# A nanobody against a recombinase family protein

Picture a leucine on a helix, with a nanobody's framework resting against it. It belongs to our target, a recombinase family protein from Pseudomonadota, and nearby runs a strand that pairs with the nanobody's CDR3 loop.

Here is the target: MAKIIGYARVSTNDQNLDLQIDALKKDGCTKRNIFLDKVSGTKKDRPGLEACLAILEPGDTLLVSRRFH

And the starting binder: QVQLQESGGGLVQAGGSLRLSCAASGNISINDITGWYRQAPGKERELVASILDEDDTSYADSVKGRFTISRDNAKNTVYLQMNSLKPEDTAVYYCAARKASPDDSSRDFLRFPFYWGQGTQVTVSS

The two are predicted to dock like this:
Amino acid sequence: MAKIIGYARVSTNDQNLDLQIDALKKDGCTKRNIFLDKVSGTKKDRPGLEACLAILEPGDTLLVSRRFH
Amino acid sequence: QVQLQESGGGLVQAGGSLRLSCAASGNISINDITGWYRQAPGKERELVASILDEDDTSYADSVKGRFTISRDNAKNTVYLQMNSLKPEDTAVYYCAARKASPDDSSRDFLRFPFYWGQGTQVTVSS
Repeated sequence: MAKIIGYARVSTNDQNLDLQIDALKKDGCTKRNIFLDKVSGTKKDRPGLEACLAILEPGDTLLVSRRFH
Repeated sequence: QVQLQESGGGLVQAGGSLRLSCAASGNISINDITGWYRQAPGKERELVASILDEDDTSYADSVKGRFTISRDNAKNTVYLQMNSLKPEDTAVYYCAARKASPDDSSRDFLRFPFYWGQGTQVTVSS
């Protein structure tokens, strides 16, 4: 079964985090398939992206925020 | 159609080395390749190594220090160098890619369908 996996990078001070999660849900992600990383983290500190890559299967689709891709 | 071709698998003794290759063709470029996965019979697949650019690599804990992912633009190929192989490394290895769908400005997010190759068998005997 094809999944839609959502990924976004967020600021720790991002007051619209819930809006980004709601936007991903509107585009077809379930909450369990939404992964986040902090923008303020180091360049190589991306556990959210690694988790996305770990569950992706052929036929799945990854959604990425236009601002942070 | 997306075309990824893995090669370089085989039978090797524990402690040995293999280098896997992933070649892209069709509308997949080398820069779309995201990394390598493996799946042993009866087990869930796992992400082994990822490469988003030359400085942005990541590895599963089980392979750190033994495996190295790299990209060779001149040969249009992504490699997985596997050293100090263990029987636990026995699996089918797949390279994977994500390719952007045509941009749709009415959406908040970019869409990347995800693809694997047919796989190459690695068997490590004790």

That leucine is target Leu53, numbering each chain sequentially rather than by antibody convention. Every structure and outcome here is a model's prediction, plausible but untested by experiment.

## CDR3 and the target strand

We begin with F109Q/F114D. Binder Phe109 nestles among target Ala23, Leu24 and Leu63 to Ser65, while binder Phe114 touches target Leu56 and makes backbone hydrogen bonds to Gly59 and Asp60. Think of this pair as a predicted downgrade to binding. The model cannot place the variant reliably, perhaps because polar groups suit these greasy patches poorly. The starting design remains our incumbent.

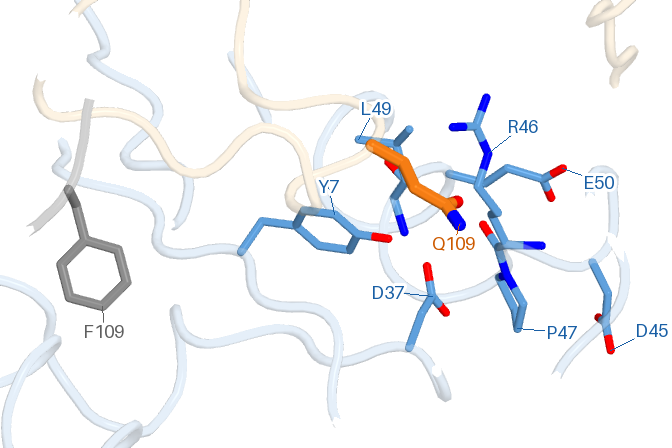
F109Q overlaid on the earlier pose, with the old side chain gray, the new one orange, and target residues including Arg46, Leu49 and Glu50 blue. Here and below, any dashes link polar atoms that lie close in one sampled model; the text goes by what most predictions agree on, which may be fewer bonds.

S58R/F109D changes Phe109 again, along with CDR2's Ser58, which hydrogen-bonds to target Glu50. The predicted interaction with the target suffers. No dependable arrangement emerges; burying aspartate among leucines may be costly, though the arginine could also contribute.

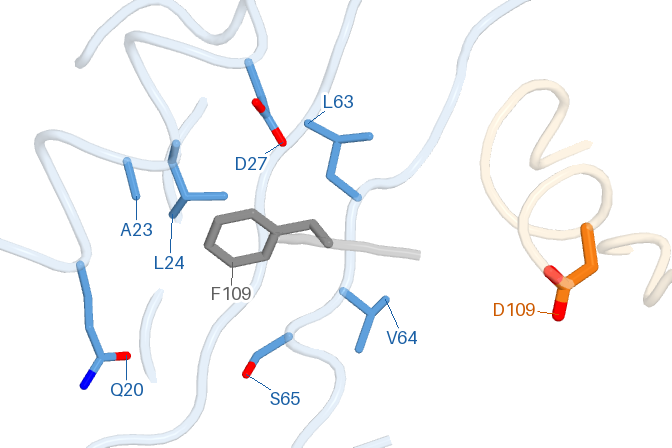
F109D overlaid on the earlier pose, near target Ala23, Leu24 and Leu63.

R98Y/F114L alters Phe114 and CDR3's Arg98, which grazes target Leu62 and His69. The modelled complex is likely no tighter or looser than the incumbent's. The tyrosine reaches target Leu53, Leu56 and Leu62, while the leucine keeps Leu56 but loses the backbone bonds. Gains and losses may cancel, and the incumbent stays.

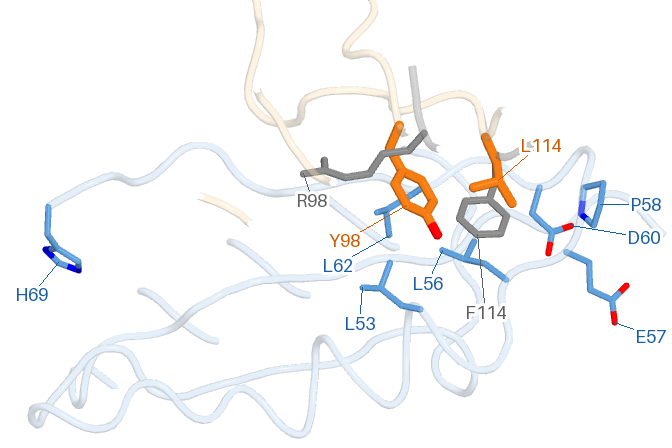
R98Y/F114L beside target Leu53, Leu56 and Leu62.

In L110F/F114T, Phe114 changes alongside binder Leu110, which pairs with target Val64's backbone and touches Arg66 and His69. Computed binding strength seems lower than the incumbent's. The placement is uncertain, but threonine may cover target Leu56 too poorly.

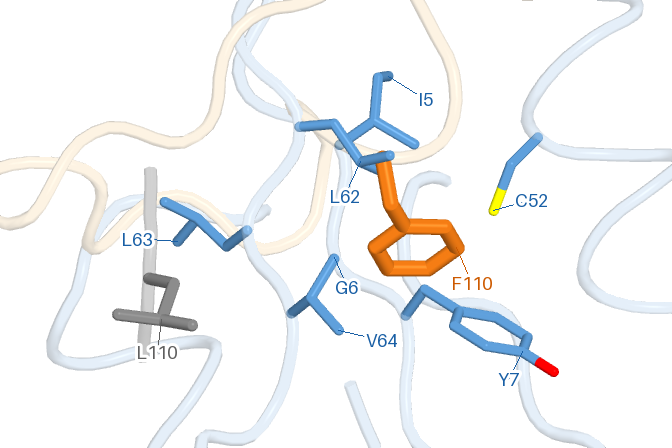
L110F overlaid on the earlier pose, near target Leu62, Leu63 and Val64.

## CDR2, CDR3 and the target's loops

D55E/F114S couples another Phe114 replacement with a change at CDR2's Asp55, which has no lasting target contact. The pair is predicted to weaken binding. We get no trustworthy geometry, although the missing aromatic ring is the likelier cause.

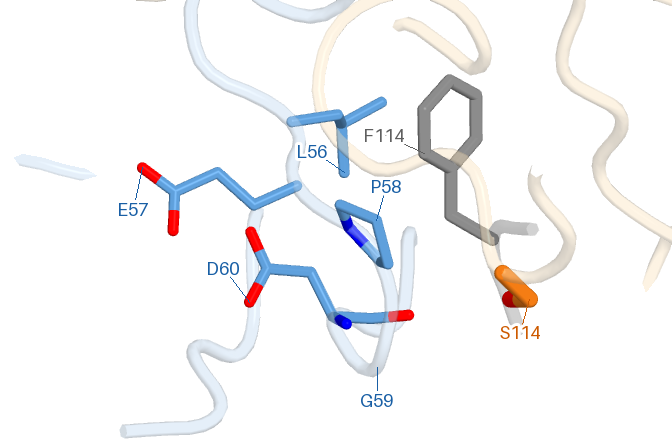
F114S overlaid on the earlier pose, beside target Leu56 through Asp60.

D56E lengthens binder Asp56, the salt-bridge partner of target Arg46. Evaluated for binding, its computed call is neutral, and we leave it behind. Glutamate only brushes target Lys44 and Arg46, suggesting that this exact bridge is dispensable.

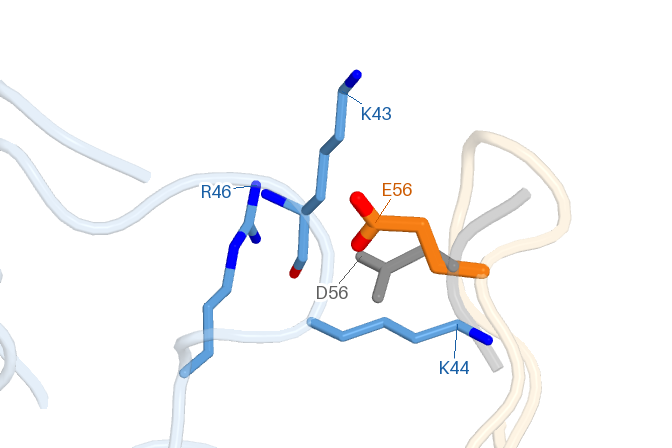
D56E near target Lys43, Lys44 and Arg46.

L52W/F114N replaces Phe114 and enlarges CDR2's Leu52, which rests against target Leu49. Think of it as an expected downgrade to binding. The model settles on no clear complex, so crowding by tryptophan and poorer packing by asparagine both remain possible.

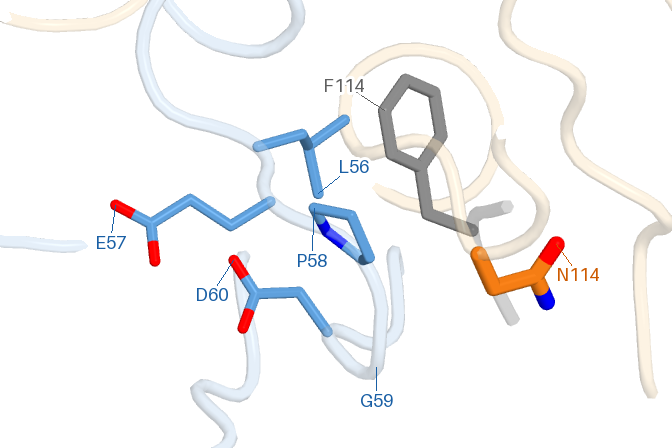
F114N overlaid on the earlier pose, beside target Leu56 through Asp60.

R107E/F114K swaps Phe114 for lysine and reverses the charge of binder Arg107, which has a backbone hydrogen bond to target Arg66. The modelled interaction suffers. Contacts cannot be read reliably, but the result fits a preference for a hydrophobic residue at 114.

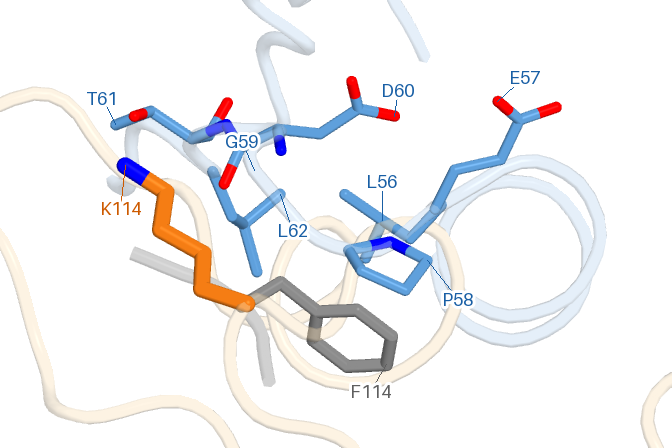
F114K overlaid on the earlier pose, beside target Leu56 through Leu62.

S105N changes CDR3's Ser105, which skims target Arg66. The predicted complex is about as tight as the incumbent's, so serine stays. Asparagine gains a backbone hydrogen bond to Arg66, and binder Asp53 bridges to target Arg46. Losses may offset this, including binder Ser58's bond to target Glu50.

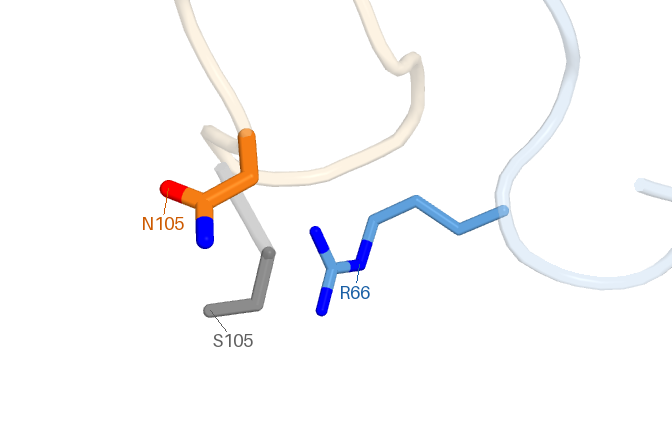
S105N beside target Arg66, with the old binder overlaid on the new pose.

Next door, D104Y replaces binder Asp104, which has a backbone hydrogen bond to target Arg66. Predicted binding strength seems higher, and this becomes our incumbent. The tyrosine finds no steady partner, so its own contacts do not explain the gain. Elsewhere, binder Ile33 meets target Leu53 and binder Trp116 meets target Leu56, while some backbone bonds disappear. The binder may be settling differently.

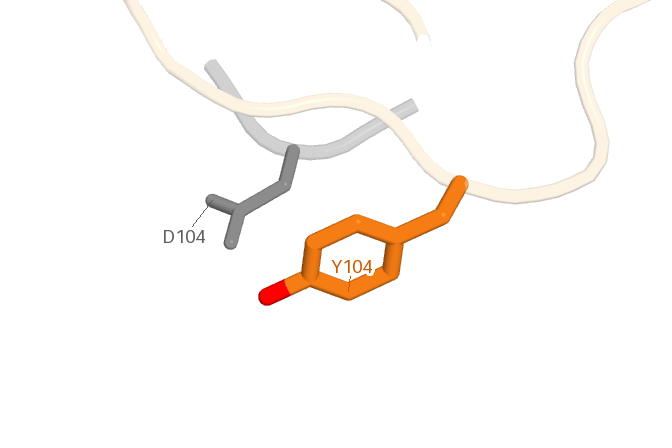
D104Y with the old binder overlaid on the new pose and no target residue close enough to draw.

## The helical face and the neighboring strand

L52K/S58K puts lysines where binder Leu52 now touches target Arg46 and Leu49, and binder Ser58 touches target Glu50. It is predicted to weaken binding greatly. No convincing placement emerges; one possibility is that Lys52 sacrifices hydrophobic packing while repelling target Arg46.

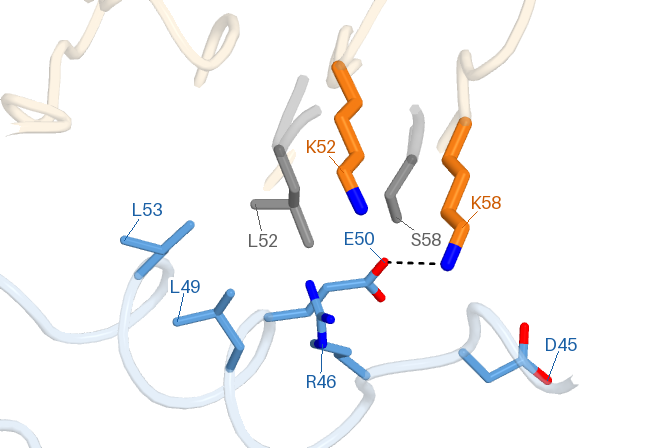
L52K/S58K near target Arg46, Leu49 and Glu50.

Now take R111S/F112L. Binder Arg111 lies across target Thr61 and Leu63, while binder Phe112 pairs with target Leu62's backbone and touches Val64. The computed verdict on binding is unfavorable. The geometry is unresolved, but smaller side chains may leave the strand poorly covered.

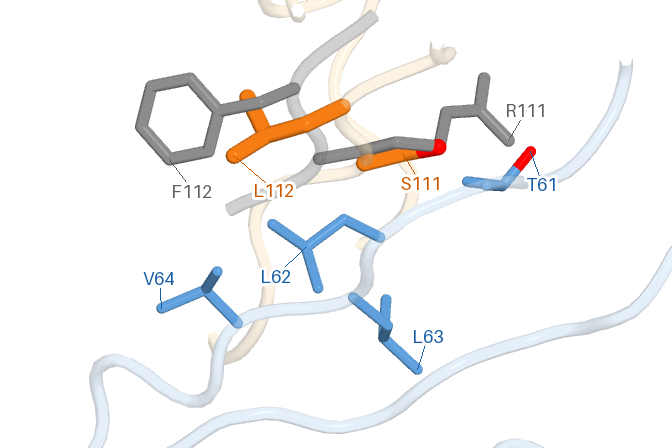
R111S/F112L along target Thr61 through Val64.

L52E/D56Y revisits binder Leu52, against target Arg46 and Leu49, and binder Asp56, which bridges to target Arg46 but sits near the like-charged Glu50. Think of this as a modelled downgrade to binding. Glutamate retains the Leu49 contact, and tyrosine hydrogen-bonds to target Glu50 and the Arg46 backbone. However, packing against target Leu53 and Leu56 thins elsewhere, which may outweigh those additions.

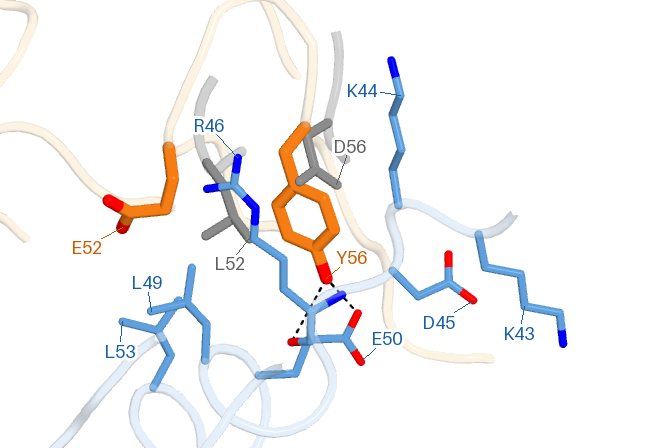
L52E/D56Y near target Asp45, Arg46, Leu49 and Glu50.

## CDR3 and the hydrophobic patches

R98L/S105T changes two lightly engaged binder residues, Arg98 near target Leu62 and Ser105 near target Arg66. The predicted interaction benefits, and both mutations join the incumbent. Leu98 settles against target Leu56 and Leu62, Thr105 has no stable partner, and binder Phe114 regains its backbone bond to target Asp60. Putting leucine among leucines is an appealing explanation, though neither mutation is tested alone.

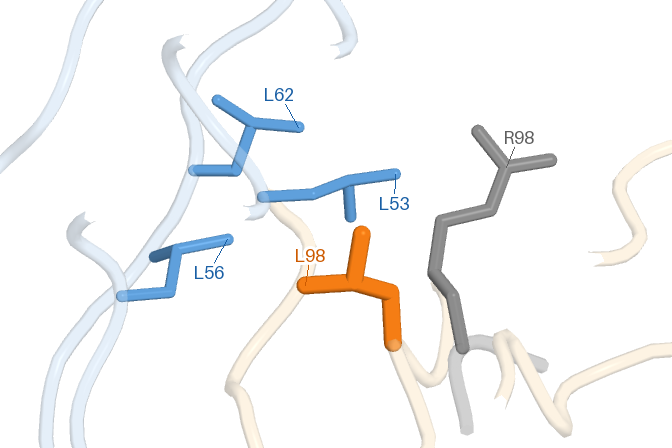
R98L beside target Leu53, Leu56 and Leu62.

Y104H/F114L alters binder Tyr104, now grazing target Asp27, and binder Phe114, which touches target Leu56 and Glu57 and bonds to Asp60. The modelled complex is likely looser than the incumbent's. Histidine hydrogen-bonds to target Arg66, and leucine keeps the phenylalanine's partners, so these contacts offer little explanation. Either large ring may matter.

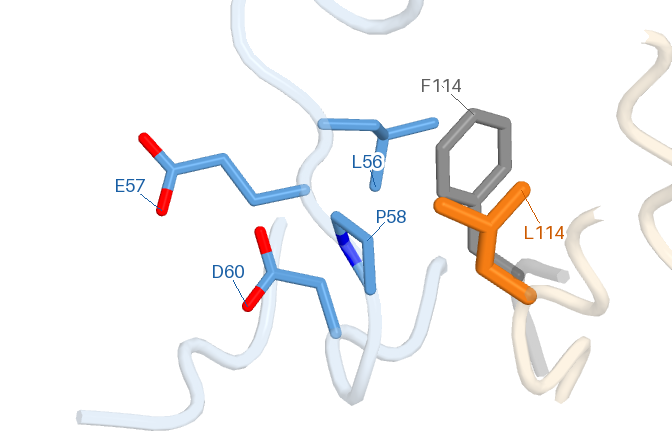
F114L beside target Leu56, Glu57, Pro58 and Asp60.

F109V/L110T shrinks binder Phe109, currently against target Ala23, Leu24, Asp27 and Ser65, and binder Leu110, which pairs with target Val64 and touches Arg66. It is predicted to improve binding, and we carry both forward. Valine keeps the helix contacts and reaches target Leu63, while threonine preserves the backbone pairing. Binder Thr105 and Arg107 gain hydrogen bonds to target Asp27 and Arg66, respectively. Both replacements are beta-branched, which may favor a strand-like shape.

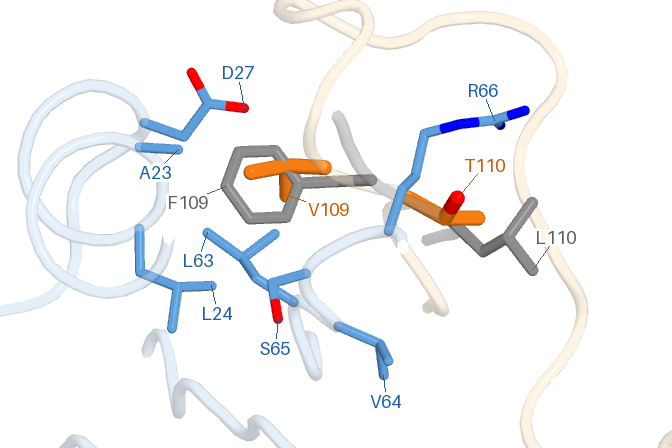
F109V/L110T near target Ala23, Leu24, Leu63 and Val64.

T110F/F112Y changes binder Thr110, backbone-paired with target Val64, and binder Phe112, which pairs with target Leu62 and leans on Leu62 and Val64. The predicted call on binding is neutral, so the incumbent stands. The pairing survives, phenylalanine touches target Arg66 and His69, and tyrosine hydrogen-bonds to His69. These additions may be worth little, or be offset as binder Ser58 loses its bond to target Glu50.

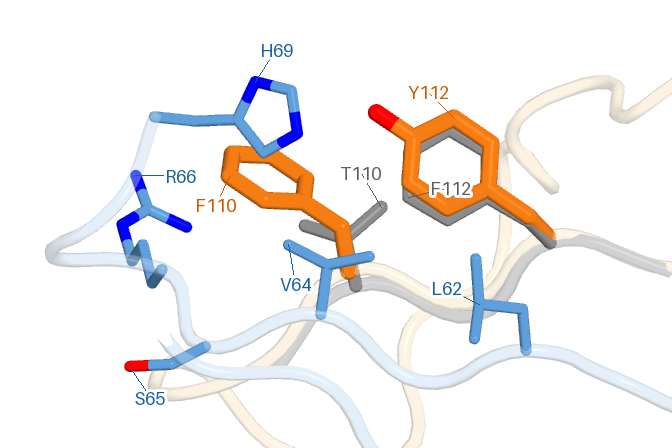
T110F/F112Y near target Leu62, Val64, Arg66 and His69.

## The whole interface

Our best design carries R98L/D104Y/S105T/F109V/L110T. Its predicted binding is far better than the starting design's, with moderate confidence in the interface.

Here is its sequence: QVQLQESGGGLVQAGGSLRLSCAASGNISINDITGWYRQAPGKERELVASILDEDDTSYADSVKGRFTISRDNAKNTVYLQMNSLKPEDTAVYYCAALKASPDYTSRDVTRFPFYWGQGTQVTVSS

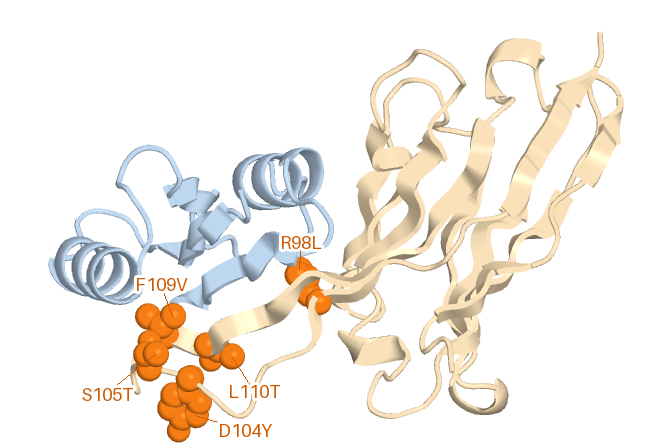
The final complex, with the target pale blue, the binder pale orange and the changed side chains as orange spheres.

So what does this target want? The predictions favor a CDR3 whose backbone at 108, 110, 112 and 114 pairs with target Arg66, Val64, Leu62 and Asp60. Valine at 109 with threonine at 110 suits that arrangement, alongside a long side chain at 111 and an aromatic one at 112.

They also favor hydrophobic cover: binder Leu98 and Phe114 around target Leu56, framework Tyr37 and Leu47 on target Leu53, and binder Leu52 on target Leu49. Tyrosine is preferred to aspartate at binder position 104, apparently for indirect reasons.

They argue against polar or charged replacements at binder positions 52, 109 and 114, and against shrinking 111 and 112 together, though all that evidence comes from paired mutations. Extra hydrogen bonds at the rim bring no dependable gain, so preserve the backbone pairing and hydrophobic cover first.